The target is an N-acetylmuramoyl-L-alanine amidase from Vibrionaceae.

Target sequence: MRIAIVIGHSVLSQGAKNEQLGLSEYQFNELIAQDVARELVKEGFTPFIIYRQAYVDLPNDINQTNPDLILSLHCNAFDAKASGTTMIYCGGSTKGKIFAECLQQSVVNALGLRDRGIEGRTTGRGVTLLKNTKAPVVIAEPFFIDNYDELLSVLEKEDHNVLSNAYVSAIIETKKRFQNSFVTY

Starting nanobody, numbered sequentially rather than by an antibody scheme: DVQLVESGGGLVQPGGSLRLSCAASGDTSRILLMGWYRQAPGKQRELVATISRRGKTIYADSVKGRFTISRDNAKNTVYLQMNSLRPEDTAVYYCNAVVLRPSRRFSAYWGQGTLVTVSS

This is the structural model for those sequences.
């Protein structure tokens, strides 16, 4: 099963930042992408790490890997005080919703952060990615990187691969739910 | 409290190498993260590298491939090996430790800084 792991943002435009640690969304999610890919190989998956070039080209760069699932790694940010986990899928996508549900449950259980629920999105941020990719896709926002205590709590847990393993567990569970859909109906 | 003692700064020619050390003492059992920051004249302090207790590392893109952070947990010491030094690496380098307190609060501790000058 082929898994596209998309690192949100780029070296030149690194997304949201925690000011106290000087740590960017891109820097954090590059670490996560490497760990997730390594563990997916051990579990018999074929991961592809996607570094953003031009954003307009991103959906095509992803589709060329012919993935079965697409995980886009982001972090949330707002007012340095907001907290919690959310997963964003393409509104109207049944398989995208299943993947988002598996991700939300796994990451909320692993991090113990506020459950903000999943969001089916049809307009606004990220929709170019969600609508122009062929495989089921989720934009993951596991925590608010601008929240100092939340970032440090996640870094403490990730010292033991907690978030990375939660992503892998969700991918395994998504595969099971897709297979059960073919078998049971 | 945690105290941080830095060493290894100095003057070096472009292309040269230096190794910074930072020894932590005091209540070190709950150090989550150690790292190096730098501040050049007239600039804001910026992240150089961090290392977790179990060895996960993050580098600033400007130093990737040239600098290596490492940690000796038995000595509570973090090292920064700086290779292929450039004039733009000239800065005061600060050691940082982030400590998890018993109340799940985080506290940051800073060293005094050590000057690195890269010049012909």
């Amino acid at each position: 099963m082929r898994i596209a792991i998309v690192i949100g943002h780029s070296v030149l435009s690194q997304g949201a930042k925690n000011e106290q640690l000087g740590l960017s969304e891109y820097q954090f999610n590059e670490l996560i992408a490497q760990d997730v890919a390594r563990e997916l190989v051990k579990e018999g998956f074929t991961p592809f790490i996607i570094y953003r070039q031009a954003y307009v080209d991103l959906p095509n760069d992803i589709n060329q890997t012919n993935p079965d699932l697409i995980l886009s790694l982001h972090c949330n940010a707002f007012d340095a005080k907001a907290s919690g986990t959310t997963m964003i899928y393409c509104g109207g996508s049944t398989k995208g919703k299943i993947f988002a549900e598996c991700l939300q449950q796994s990451v909320v259980n692993a991090l113990g952060l506020r459950d903000r629920g999943i969001e089916g999105r049809t307009t606004g941020r990220g929709v170019t990615l969600l609508k122009n990719t062929k495989a089921p896709v989720v934009i993951a926002e596991p925590f608010f990187i601008d929240n100092y205590d939340e970032l440090l709590s996640v870094l403490e847990k990730e010292d033991h691969n907690v978030l990375s393993n939660a992503y892998v567990s969700a991918i395994i569970e998504t595969k099971k739910r897709f297979q059960n859909s073919f078998v049971t109906y | 409290d945690v105290q941080l003692v830095e060493s290894g700064g100095g003057l070096v020619q472009p292309g040269g190498s230096l190794r910074l050390s930072c020894a932590a003492s005091g209540d070190t059992s709950r150090i989550l993260l150690m790292g190096w920051y730098r501040q050049a004249p007239g600039k804001q302090r910026e992240l150089v590298a961090t290392i977790s207790r179990r060895g996960k590392t993050i580098y600033a893109d400007s130093v990737k491939g040239r600098f290596t952070i490492s940690r000796d947990n038995a000595k509570n010491t973090v090292y920064l090996q700086m290779n292929s030094l450039r004039p733009e690496d000239t800065a005061v380098y600060y050691c940082n430790a982030v400590v998890l307190r018993p109340s799940r609060r985080f506290s940051a501790y800073w060293g005094q800084g050590t000057l690195v000058t890269v010049s012909s």

The structures and outcomes here all come from a structure prediction model, and no binding was measured.

The first design changes the binder's tyrosine 59 to serine in CDR2 and phenylalanine 106 to leucine in CDR3. Predicted binding is weaker. Tyr59 only grazes the target's Gln27, whereas Phe106 rests against the target's Leu152, and neither replacement keeps a steady contact. Losing the ring's hydrophobic contact is a plausible cause, though the two changes are not tested apart. The starting design remains the running best.

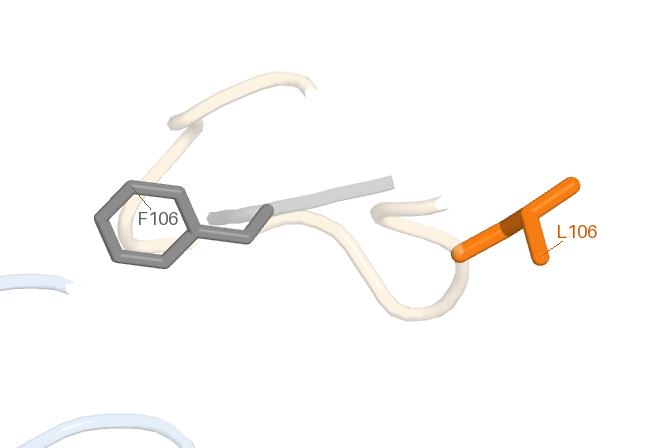
Phenylalanine 106 to leucine, with the old binder overlaid on the new pose and no target residue near enough to draw; close-ups show old side chains in gray, new ones in orange and target residues in blue. These views use one predicted model apiece and draw its polar contacts as dashes; the text counts only contacts that most of the models share.

Changing arginine 54 to asparagine and lysine 56 to alanine, both in CDR2, makes the nanobody far less likely to bind, by the model. In the running best, Arg54 lies against the target's Asp159 and His160, with a backbone hydrogen bond to Asp159. Lys56 forms a salt bridge with the target's Asp35, hydrogen-bonds to Asn161 and runs alongside Glu158 and Asp159. Without these long, positive side chains facing an acidic patch, the model cannot place the binder reliably.

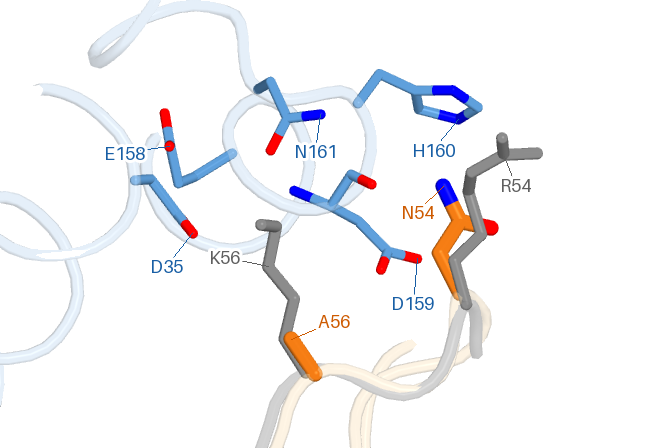
Arginine 54 to asparagine and lysine 56 to alanine, overlaid on the earlier pose near the target's Asp35, Glu158, Asp159, His160 and Asn161.

The next design pairs arginine 54 to isoleucine with threonine 57 to valine. It is predicted to bind much worse, and its placement is uncertain. Thr57 merely brushes the target's Leu31, so suspicion falls on position 54, where a branched hydrocarbon offers no charge to complement the target's Asp159.

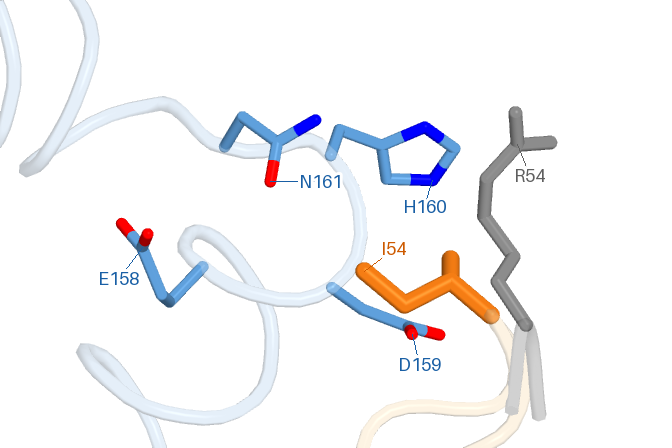
Arginine 54 to isoleucine, overlaid on the earlier pose beside the target's Glu158, Asp159, His160 and Asn161.

Arginine 54 to glutamine, together with threonine 57 to arginine, is predicted to be strongly deleterious. Again no trustworthy complex emerges. Glutamine is polar but shorter and neutral, and an arginine elsewhere in the loop does not rescue the design. Reach and charge at position 54 itself may matter, although Arg57 could do harm of its own.

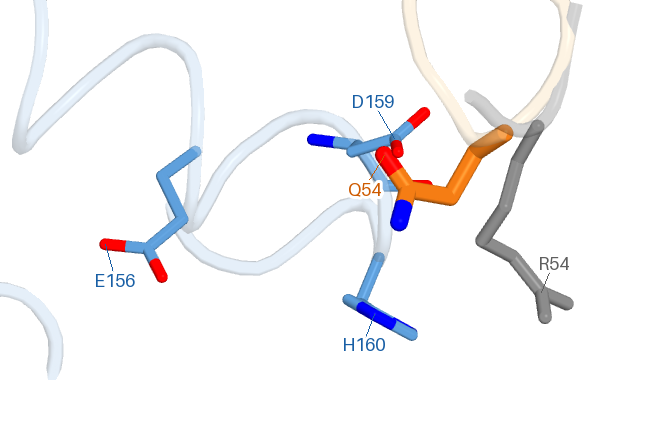
Arginine 54 to glutamine, overlaid on the earlier pose near the target's Glu156, Asp159 and His160.

With lysine 56 to tyrosine and phenylalanine 106 to aspartate, the design is expected to be a much weaker binder. The model settles on no dependable arrangement, so any explanation rests on the old contacts. Tyrosine cannot make the salt bridge to the target's Asp35, and aspartate brings a negative charge to a position that sat against the target's hydrophobic Leu152.

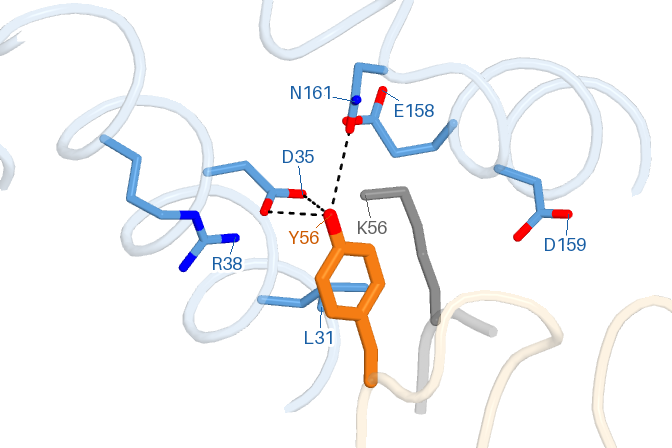
Lysine 56 to tyrosine, with the target's Leu31, Asp35, Arg38, Glu158, Asp159 and Asn161.

Another design changes leucine 32 to phenylalanine in CDR1 and isoleucine 58 to tyrosine in CDR2. The model predicts that it binds worse. Leu32 contacts the target's Glu156, and Phe32 also reaches Leu155 and Asp159. Ile58 sits against the target's Leu23 and Leu31, and Tyr58 adds Phe28 and Leu155. The wider contact does not account for the outcome, though one or both rings may be too bulky for a comfortable fit.

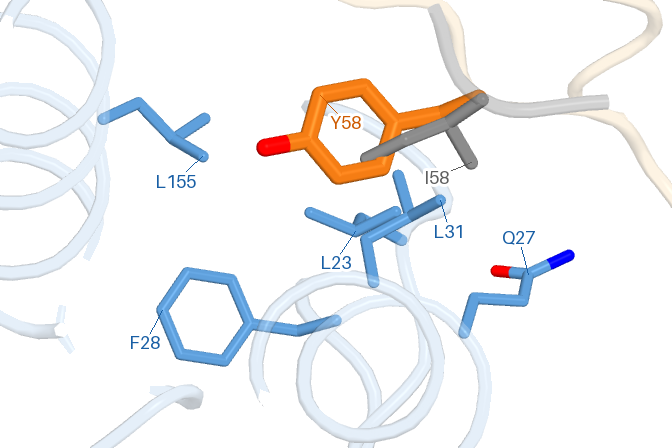
Isoleucine 58 to tyrosine, among the target's Leu23, Gln27, Phe28, Leu31 and Leu155.

Leucine 32 to alanine is tried on its own. Predicted binding is stronger, and this design becomes the running best. Alanine makes only slight contact with the target's Glu156, but the binder's Ser52 now nestles against the target's Asp159, and the backbone of its Phe106 hydrogen-bonds to Asp149. Trimming the side chain may let the neighboring loops settle closer. The gain comes even though the binder's Lys56 moves near the target's like-charged Arg38.

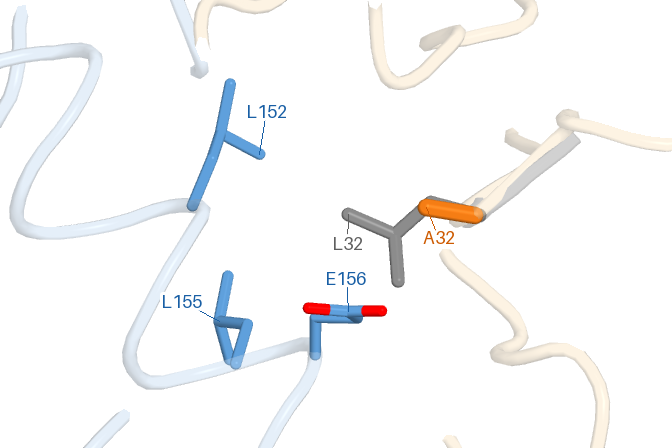
Leucine 32 to alanine, beside the target's Leu152, Leu155 and Glu156.

On that background, serine 107 to glutamine and alanine 108 to proline are made in CDR3. The pair is predicted to be beneficial and is carried forward. Both original residues skim the target's Tyr148; Pro108 still does, while Gln107 has no lasting contact. Elsewhere, the binder's Leu33 gains a hydrophobic contact with the target's Leu21. The local contacts explain little, so the effect may be indirect, perhaps through proline restricting the loop's shape.

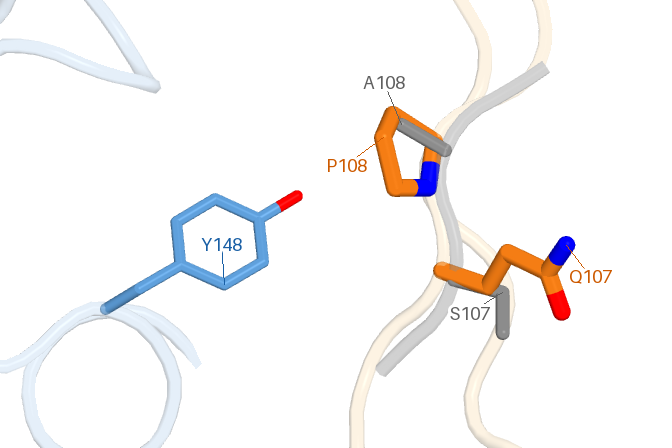
Serine 107 to glutamine and alanine 108 to proline, near the target's Tyr148.

The following design changes arginine 105 to lysine and phenylalanine 106 to tyrosine. By the model it is more likely to bind, making it the new running best. Arg105 simply leans on the target's Asp149, whereas Lys105 forms a salt bridge with it. Tyr106 keeps phenylalanine's contacts with the target's Asp149, Leu152 and Ser153, including the backbone hydrogen bond, and adds contact with Tyr148 and a hydrogen bond to Glu156. A ring tipped with a hydroxyl seems well suited to this partly hydrophobic, partly acidic helix, but either change could supply the gain.

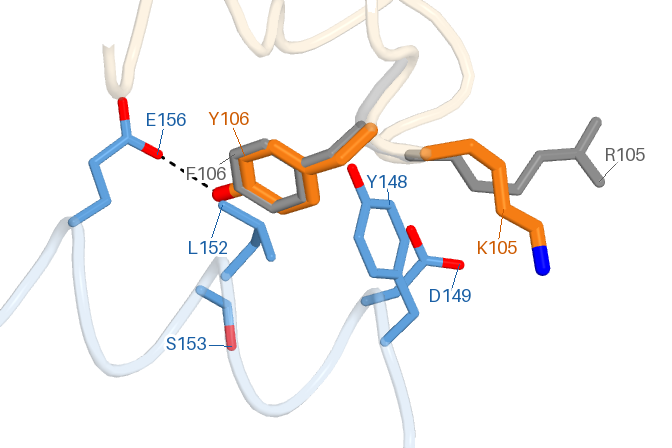
Arginine 105 to lysine and phenylalanine 106 to tyrosine, against the target's Tyr148, Asp149, Leu152, Ser153 and Glu156.

Glycine 55 to glutamate, in CDR2, is predicted to be neutral, so the running best keeps glycine. Both residues have only a glancing contact with the target's Asp159. The added negative charge is probably tolerated because it stays at the margin of the interface.

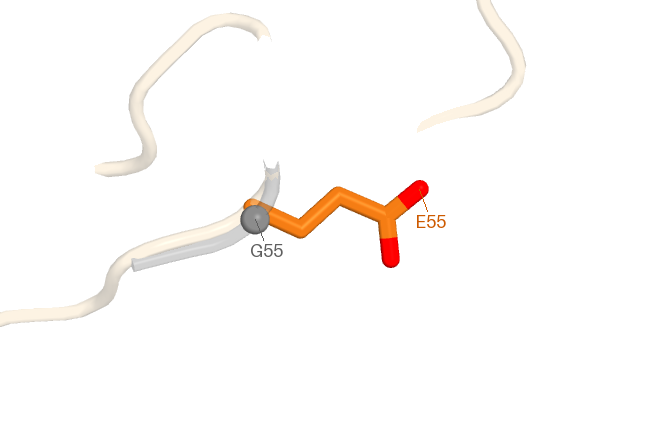
Glycine 55 to glutamate, with no target residue close enough to draw.

When arginine 53 goes to histidine and arginine 54 to threonine, predicted binding is far weaker. In the running best, both arginines hydrogen-bond through their backbones to the target's Asp159, and Arg54 also bonds to that residue's backbone and lies against His160. The binder now docks differently, with neither new residue holding on to the target. Although any residue has a backbone, these side chains may be what keeps the loop positioned to use it.

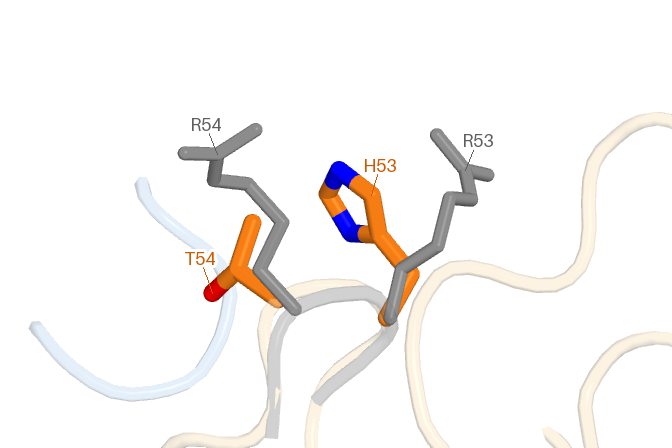
Arginine 53 to histidine and arginine 54 to threonine, with the old binder overlaid on the new pose and no target residue within drawing range.

A design with threonine 57 to isoleucine and tyrosine 106 to serine is expected to be a weaker binder. Position 57 stays in faint contact with the target's Leu31. Serine is much shorter than tyrosine, losing its hydrogen bonds and retaining just a light touch on the target's Leu152. The binder's Leu100 moves against the target's Leu152 and Glu156, but its Leu33 leaves Leu21 and its Arg53 and Arg54 lose hydrogen bonds to Asp159, suggesting that the disturbance spreads beyond CDR3.

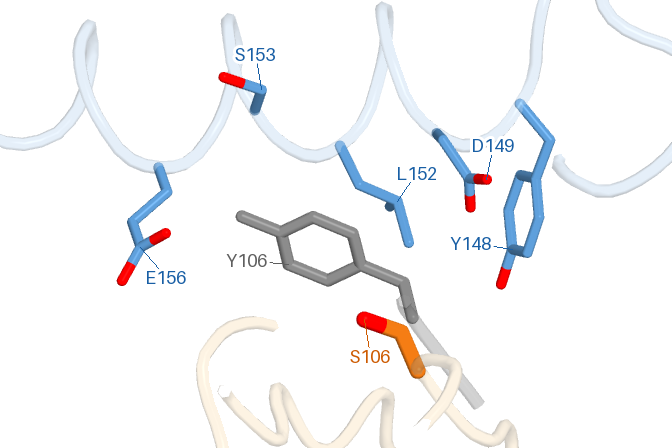
Tyrosine 106 to serine, facing the target's Tyr148, Asp149, Leu152, Ser153 and Glu156.

Leucine 33 to isoleucine in CDR1, combined with tyrosine 106 to leucine, is predicted to bind far worse. Leu33 spans the target's Leu21 and Leu152, while Ile33 meets Leu155 instead. Leu106 keeps only the contact with the target's Leu152. Farther away, the binder's Lys56 parts from the target's Leu31, and its Asp61 loses a hydrogen bond to Gln14. Both new residues are hydrophobic, so shape and the missing hydrogen bonds are the likelier problems.

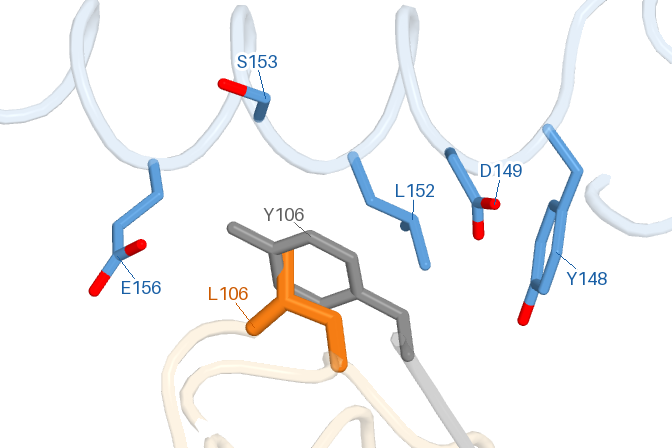
Tyrosine 106 to leucine, alongside the target's Tyr148, Asp149, Leu152, Ser153 and Glu156.

Alanine 32 to valine leaves predicted binding about the same, and alanine is retained. In the running best, Ala32 now rests against the target's Glu156, and valine does likewise. The site appears to have room for a small branched side chain without rewarding it.

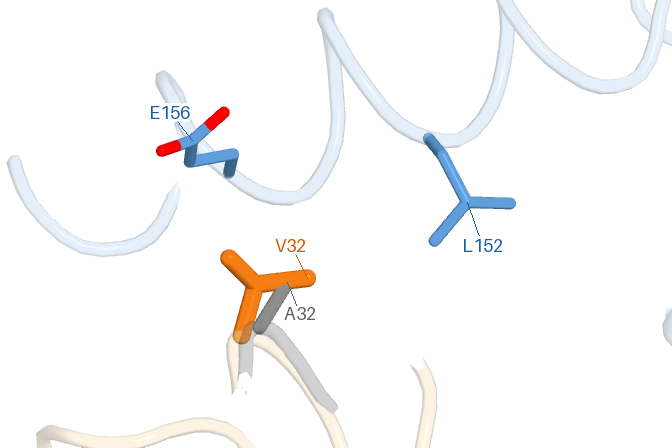
Alanine 32 to valine, next to the target's Leu152 and Glu156.

Changing leucine 33 to valine and lysine 56 to isoleucine gives a design that the model finds much less likely to bind. Its position on the target is unresolved. Valine may be too short to span the target's Leu21 and Leu152, and isoleucine can reproduce neither lysine's salt bridge to the target's Asp35 nor its hydrogen bond to Asn161.

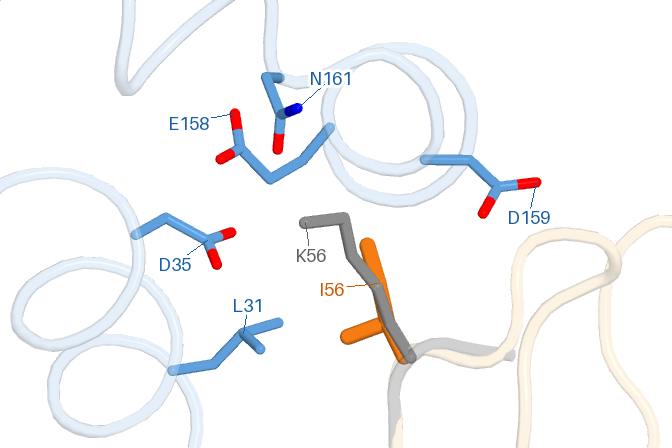
Lysine 56 to isoleucine, overlaid on the earlier pose near the target's Leu31, Asp35, Glu158, Asp159 and Asn161.

Tyrosine 59 to leucine with tyrosine 106 to proline is predicted to be deleterious. Position 59 still just grazes the target's Gln27. Pro106 remains against the target's Tyr148, Asp149 and Leu152, but it has neither a backbone NH nor a hydroxyl, and the hydrogen bonds to Asp149 and Glu156 disappear. The binder's Leu100 again moves onto the target's Leu152 and Glu156, apparently without making up the loss, while its Lys56 leaves Leu31.

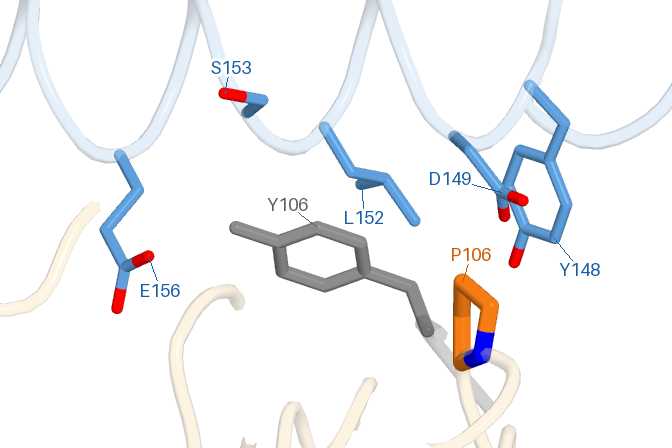
Tyrosine 106 to proline, by the target's Tyr148, Asp149, Leu152, Ser153 and Glu156.

The best design overall carries leucine 32 to alanine, arginine 105 to lysine, phenylalanine 106 to tyrosine, serine 107 to glutamine and alanine 108 to proline. It is predicted to bind far better than the starting nanobody, with a confidently modelled interface.

Final sequence: DVQLVESGGGLVQPGGSLRLSCAASGDTSRIALMGWYRQAPGKQRELVATISRRGKTIYADSVKGRFTISRDNAKNTVYLQMNSLRPEDTAVYYCNAVVLRPSRKYQPYWGQGTLVTVSS

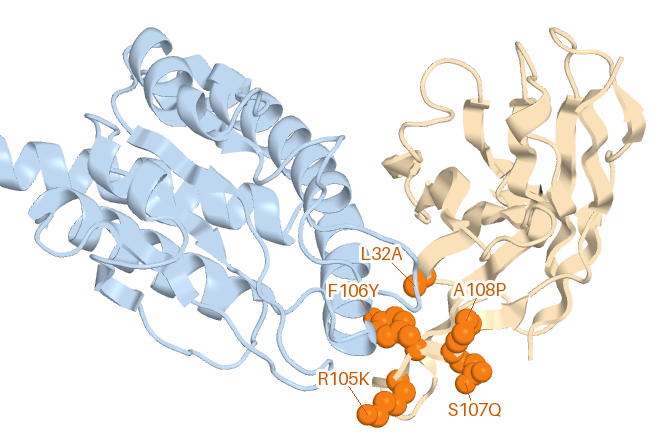
The final complex, with the target in pale blue, the binder in pale orange and the side chains that differ from the start as orange spheres.

Against this target, the predictions favor long, positive side chains in CDR2, with Arg54 at the target's Asp159 and His160, and Lys56 reaching its Asp35 and Asn161. Every design replacing either fares far worse, though always with a second change present. In CDR3 they favor Lys105 paired with the target's Asp149, and Tyr106 covering Leu152 while hydrogen-bonding to Asp149 and Glu156, followed by Gln107 and Pro108. In CDR1 they favor alanine or valine at 32, and leucine at 33 against the target's Leu21 and Leu152.

The binder's Ile58 supplies hydrophobic contact with the target's Leu23 and Leu31. Its framework residues Tyr37, Leu47, Asp61 and Lys64 meet the target's Leu21, Gly22, Gln14 and Glu30 respectively, but are untested. The predictions argue against neutral residues at 54 or 56, non-aromatic residues at 106, isoleucine or valine at 33, and enlarging both 32 and 58 to aromatic rings just to gain contact.